Side chain choices in a minibinder for a DUF4325 protein

The target is a DUF4325 domain-containing protein from Cyclobacteriaceae: MLIRVAHIVKETFTNQAGHDFYLHLKEVLKKGETIEVSFKDASAPSSSFLNSSFGALIEEIGLQEFLSLVKPRELTPTQAQMLKYYIQGFKSDSTKH

The starting design is a helical minibinder of 94 residues: SLRATQERIRRLLEELAARIEREATDPEAAAYLRAQVRAMIDDVGDPEWLPLLLEALAEEIARRLGDEALRELSDDLRDIRDAIREARREAARQ

A model of the two together, with the target as the first chain:
Amino acid sequence: MLIRVAHIVKETFTNQAGHDFYLHLKEVLKKGETIEVSFKDASAPSSSFLNSSFGALIEEIGLQEFLSLVKPRELTPTQAQMLKYYIQGFKSDSTKH
Amino acid sequence: SLRATQERIRRLLEELAARIEREATDPEAAAYLRAQVRAMIDDVGDPEWLPLLLEALAEEIARRLGDEALRELSDDLRDIRDAIREARREAARQ
């Protein structure tokens, strides 16, 4: 199933926008399907947005389940680097054990 | 010091936001970019994140205000880039 960030939120810079996106992700995930998350026409996300959206989901279902279900798409090179950096923050803790 | 450099980055970002607000003819674009700058100010404490945020900000300025506006802001953006590089050097010494 494909969803577009720019169709769900007006911006990607705030905790509120991130929480709104998180609630939408949760509704779609109830169907048990893989979700393609398109960043087409969306601004690069802030840490506040990511913490309230992807971060909140990762804390809830775990990193491995998140990576299996949520597939970011249509990222600019900058956005891809930002998401990679963000995800690495979760891996560094788990790789110490 | 790292804290002093982070405060300089915050000040430079505030000056950039103020300049965008004064000079933009599209108030919706200016408001959007101001919100992006404010989010970047909130992340000043993570020197590794800042270069990515600056790249994203430059891309958004070009998209919303055009390439001429980006060129007019190039000195401001360069000053911020240089301060970010200093912050990353300071953080690496710890």

At one end of the site, binder helix 2 lies against target E11 and F13. Helix 3 runs across target T78, Q81 and M82, and the loop between these helices meets target Y85. Target S43 and S47 offer hydrogen bonds in between. All structures and outcomes here come from computational prediction, and none from measurement.

Each variant is compared with its parent, the best design up to that point. Residues belong to the binder unless marked as the target's.

Here A58K raises predicted binding. Position 58 is on helix 3, and neither alanine nor lysine keeps a contact with the target, although W49 gains a hydrogen bond to target S47. Any benefit is presumably indirect, perhaps through surface charge or a small shift of the helix. K58 is carried forward.

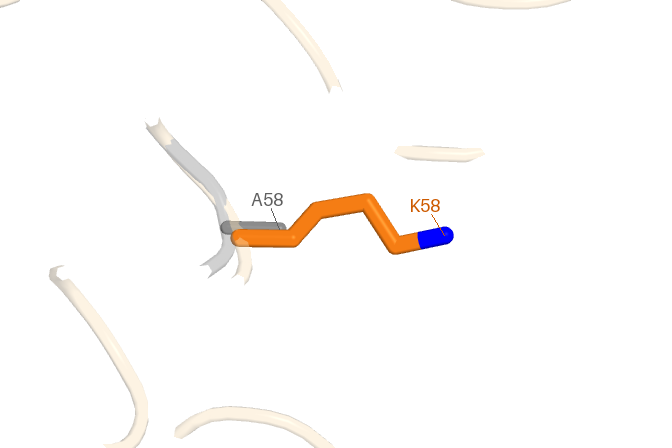
The A58K site, with the old side chain gray and the new one orange; target residues are blue in close-ups, but none is near enough to appear here. In every panel, a dashed line is a polar contact in that particular model; the text counts only contacts that most of the models share.

With A56L in place, predicted binding is far weaker than for the parent. A56, on helix 3, just grazes target A44, T78 and M82, and the leucine variant cannot be placed reliably on the target. The likely reason is crowding: a gap that accepts a methyl group may have no room for a branched side chain. Alanine stays.

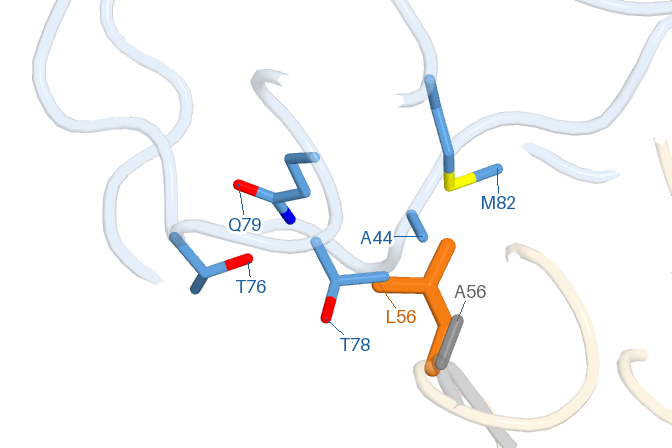
A56L laid onto the parent's pose, beside target A44, T78 and M82.

The prediction for A35L+Q36I+E59T is a loss of affinity. On helix 2, L35 contacts target E11 instead of target F13, while I36 rests on that ring as glutamine does. On helix 3, the short threonine gives up the hydrogen bond from E59 to target T78, and E60 loses its bond to target S43. Extra packing by W49 and L52 apparently fails to compensate, though the three effects cannot be separated. None is kept.

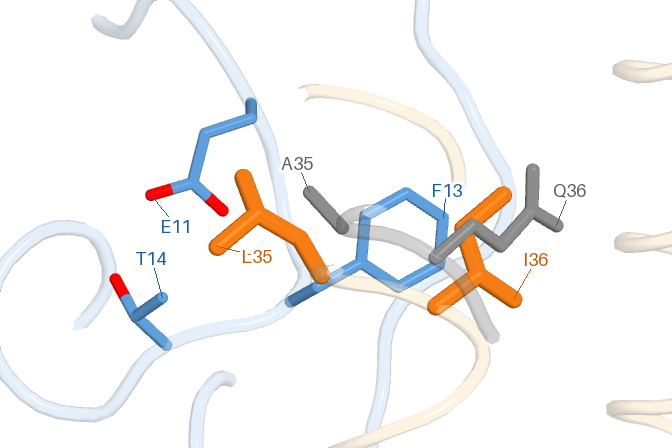
A35L and Q36I near target E11, F13 and T14.

After Y32L+W49M+E55L, modelled binding improves. L32, on helix 2, retains only the tyrosine's contact with target E11, and R63 takes up a hydrogen bond to target S43 as the tyrosine's is lost. On helix 3, M49 keeps target Y85 but lacks the tryptophan's contacts with target S47, L50 and M82. L55 settles against target T78, which glutamate only brushes.

Leucine may cover the threonine's methyl group better, and removing two large rings may ease the fit, but the gain belongs to the set. All three substitutions enter the parent.

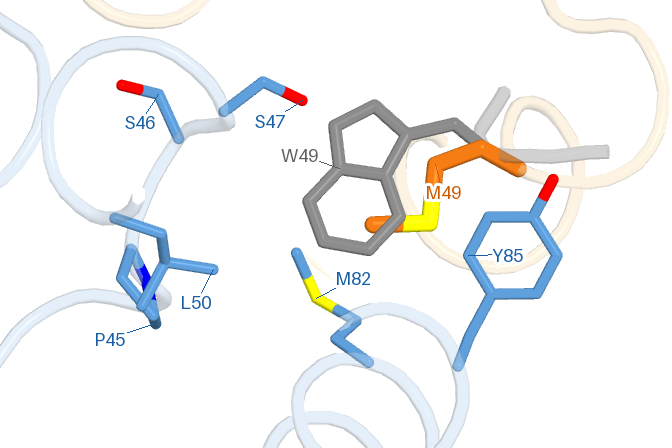
W49M among target S47, L50, M82 and Y85.

For the L32H variant, predicted affinity falls. Histidine trades leucine's contact with target E11 for packing against target F13 and a hydrogen bond to target S43, while R63 loses its bond to that serine. A39, D43 and L53 also gain contacts, so a busier interface need not be a better one. Possibly the polar ring costs more to remove from water than its bond repays. L32 stays.

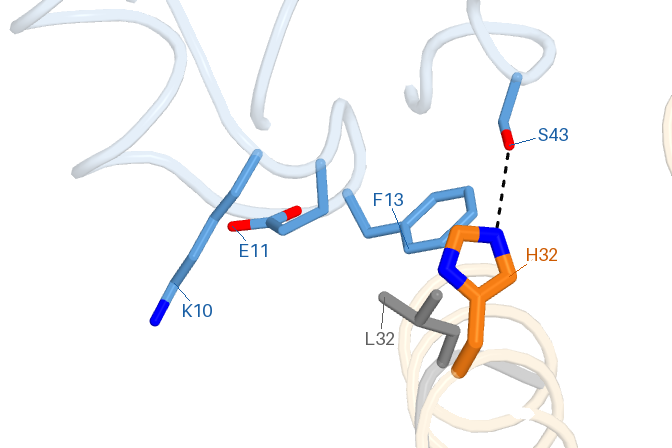
L32H with target K10, E11, F13 and S43.

Here L32T lowers computed binding. Threonine touches target F13 in place of target E11, with no contact changes elsewhere. It is smaller and more polar than leucine, and its branching near the backbone suits a helix less well, any of which could contribute. The parent is unchanged.

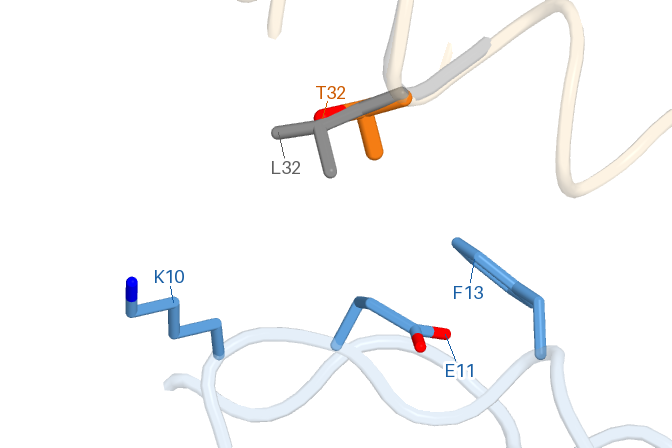
L32T beside target K10, E11 and F13.

With L32F+E48K+E60Q in place, binding is expected to be much weaker, and no dependable arrangement of the complex emerges. In the parent, L32 meets target E11, the loop residue E48 lies against target Y85, and E60 on helix 3 hydrogen bonds to target S43. The variant adds bulk at the first position, reverses the charge at the second and neutralizes the third. Any of these might be responsible, and all are dropped.

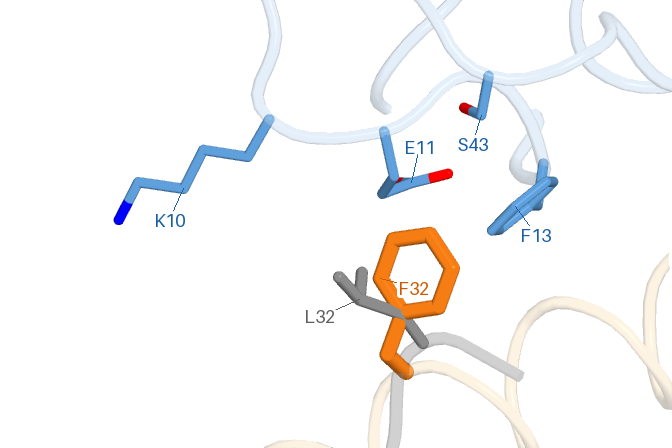
L32F in relation to target K10, E11, F13 and S43.

For E60R, the calculation flags a large loss of affinity. Glutamate's carboxylate can accept a hydrogen bond from target S43, whereas arginine is a longer, positively charged donor. The variant has no trustworthy bound structure to inspect. Still, both variants that remove E60 fare this way, which suggests that its acidic group matters. E60 is retained.

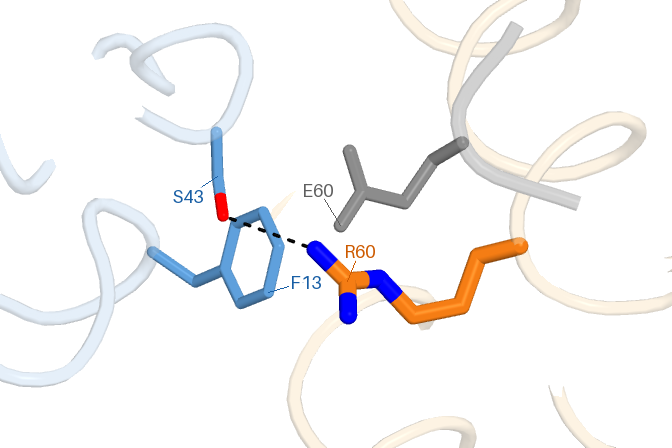
E60R with target F13 and S43.

After L52Q, predicted binding deteriorates sharply. L52, on helix 3, sits against target Q81 and M82; glutamine keeps the first contact and loses the second. Methionine offers a nonpolar surface that suits leucine better than an amide, so lost hydrophobic packing is the probable cause. Leucine remains.

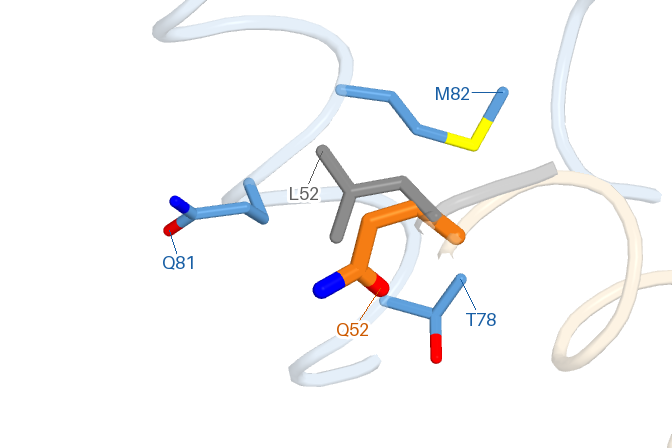
L52Q facing target T78, Q81 and M82.

For the E59D variant, computed affinity drops below the parent's. Aspartate preserves the charge but is one methylene shorter, and the hydrogen bond to target T78 disappears. Threonine at this position loses the same bond, so reach appears to matter, and charge alone seems insufficient. The parent keeps E59.

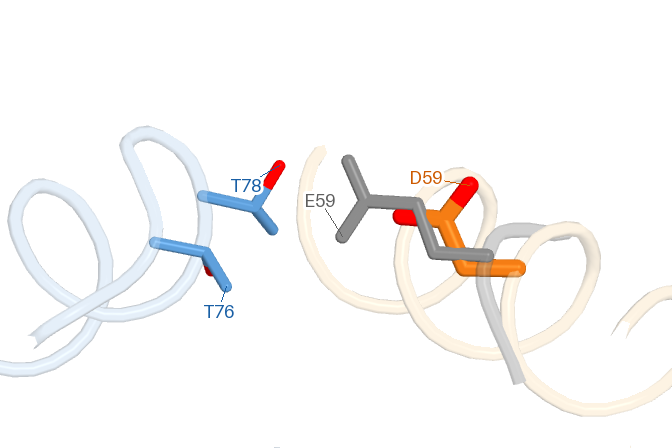
E59D near target T76 and T78.

Here Q36Y+I80L+R81L greatly lowers predicted binding. Tyrosine at 36 lies against target F13, as glutamine does, and positions 80 and 81 on helix 4 have no lasting target contact before or after. The contacts do not explain the loss, and the variant is set aside.

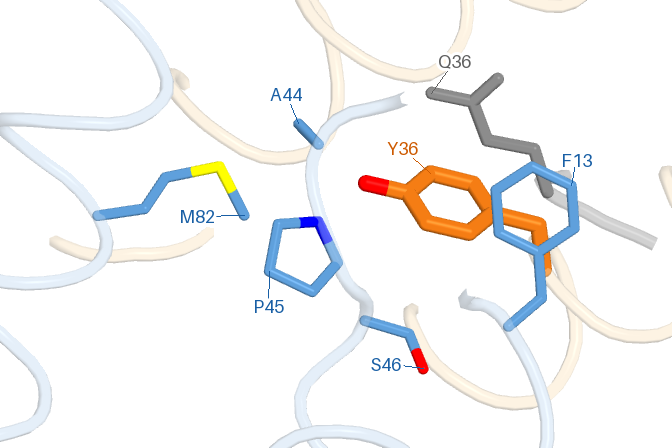
Q36Y with target F13, A44, P45, S46 and M82.

With L32Q in place, modelled binding is far weaker than for the parent. Leucine's packing against target E11 gives way to glancing contact with target K10, E11 and F13. Histidine, threonine and glutamine differ in shape, yet each is more polar than leucine and each does worse. A reasonable inference is that this position prefers a hydrocarbon side chain, even beside charged residues, whose stems are themselves nonpolar. L32 is kept.

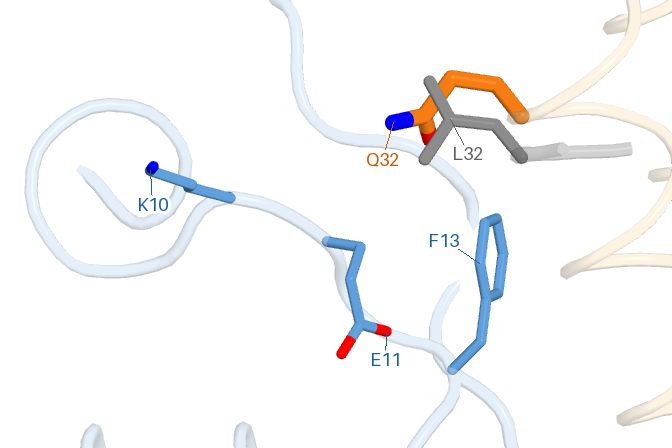
L32Q next to target K10, E11 and F13.

The prediction for R63N is reduced affinity. Arginine reaches from helix 3 to hydrogen bond with target S43, while the much shorter asparagine makes no persistent contact. L32 gains packing against target F13, apparently without making up the difference. As at position 59, a polar group seems useful only if it reaches its partner. R63 stays.

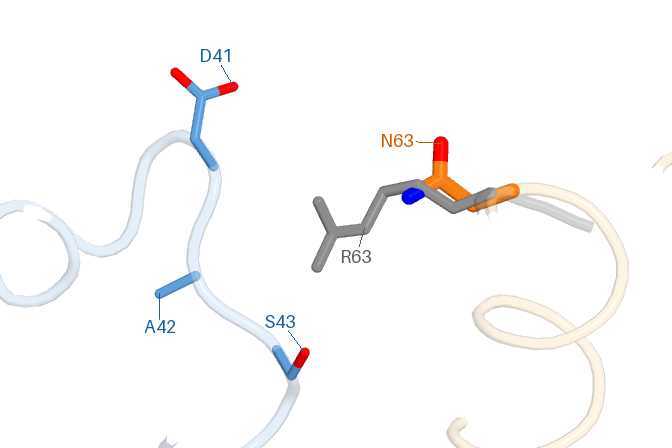
R63N opposite target D41, A42 and S43.

After A35K, computed binding improves. Alanine touches only target F13, whereas lysine lies against both target F13 and E11. Its long stem can cover the ring, and its positive charge may complement the glutamate, although a salt bridge is not established. The earlier leucine, tried with other substitutions, meets only the glutamate and carries no charge. K35 joins the parent.

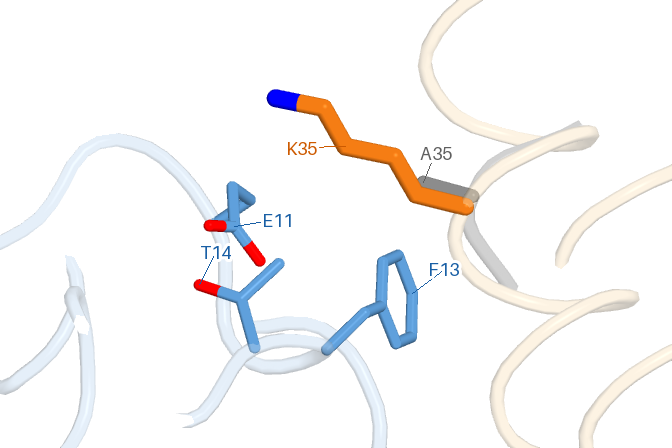
A35K alongside target E11, F13 and T14.

For the D43E+L52M+L55G variant, predicted affinity falls steeply. E43, on helix 2, preserves the hydrogen bond to target S47, and M52 keeps leucine's partners while adding target Y85. Glycine, however, leaves target T78 without the packing of L55, and M49 loses the contact it makes with target M82 in the current parent. Glycine also tends to destabilize helices, making it a plausible suspect, but its effect is not isolated. The set is discarded.

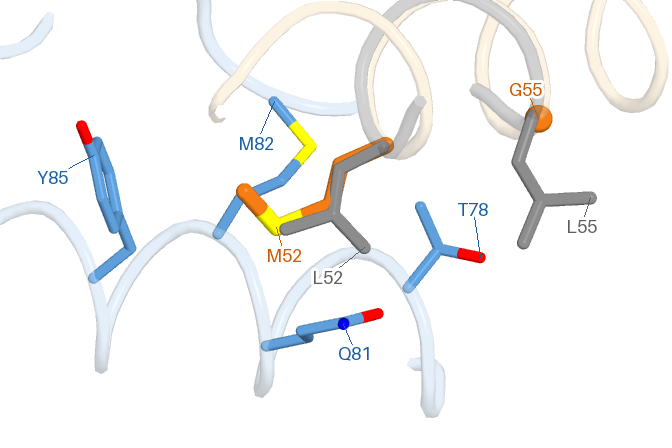
L52M and L55G with target T78, Q81, M82 and Y85.

Here D43L+M49A+L53Q markedly lowers expected binding. L43 touches target S47, but its side chain cannot hydrogen bond. A49 reaches target Y85 but no longer target M82, and Q53, on helix 3, puts a polar group at the fringe of target S47 and M82, where leucine only skims the methionine. D46 and E48 stop packing against target Y85, though A56 now meets target M82. Both polar and nonpolar losses may contribute, and the parent stands.

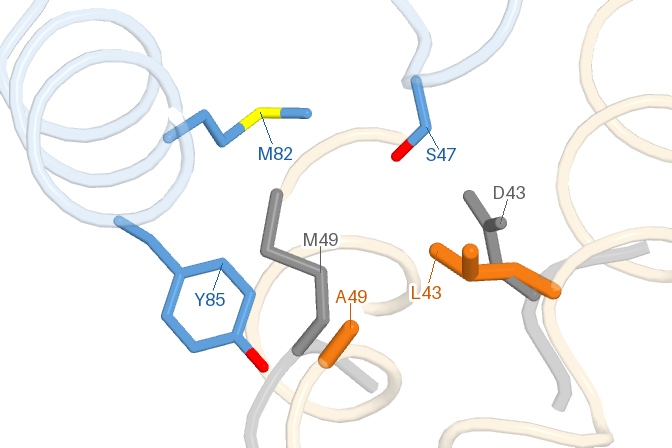
M49A and D43L near target S47, M82 and Y85.

With E48A in place, predicted binding is about the same as for the parent. Alanine rests against target Y85 just as glutamate does, suggesting that this loop contact uses atoms near the backbone and has little need of the carboxylate. With no clear gain, E48 is retained.

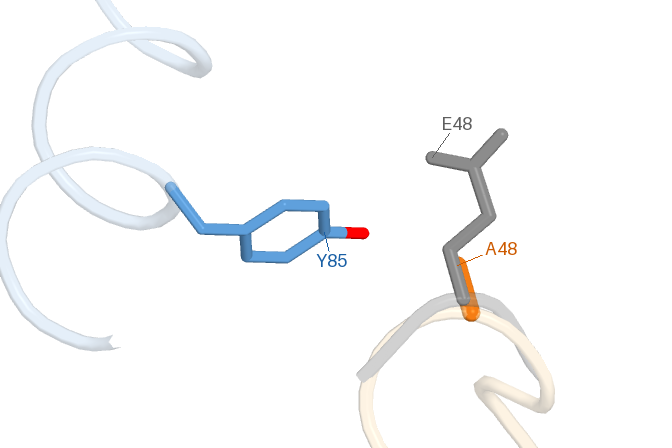
E48A beside target Y85.

The best design overall carries Y32L+A35K+W49M+E55L+A58K: SLRATQERIRRLLEELAARIEREATDPEAAALLRKQVRAMIDDVGDPEMLPLLLLALKEEIARRLGDEALRELSDDLRDIRDAIREARREAARQ

It is predicted to bind far better than the starting design, and its interface is modelled with confidence.

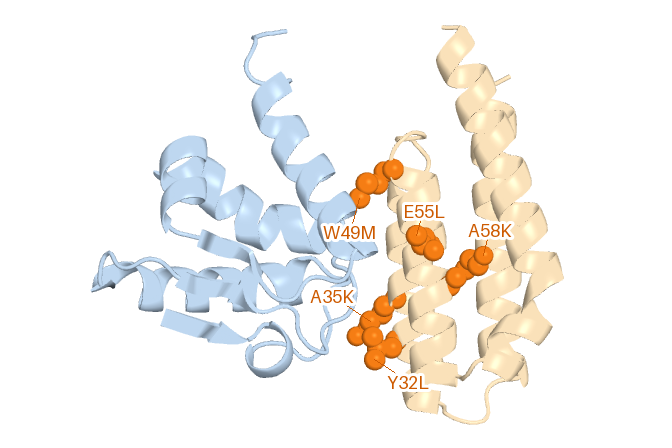
The whole final complex, with the target pale blue, the binder pale orange and side chains that differ from the start as orange spheres.

Against this target, the predictions favor two packing regions supported by hydrogen bonds. In the first, L32, K35 and Q36 gather around target F13 in the final design, with K35 also meeting target E11. Leucine is preferred over polar residues at 32, and a long, positive side chain over alanine at 35. In the second, M49, L52 and L55 present nonpolar surface to target T78, Q81, M82 and Y85. The evidence is most direct for L52, since M49 and L55 arrive as part of a group.

The favored polar contacts are D43 to target S47, D46 to target Y85, E59 to target T78, and both E60 and R63 to target S43. D46 is never varied, but single substitutions support long side chains at 59 and 63 and glutamate over arginine at 60. Lysine is favored at 58 without touching the target, and position 48 tolerates alanine. The predictions argue against adding bulk at 56, placing polar groups at 32 or 52, reversing the charge at 60, and shortening the side chains that reach across to target T78 and S43.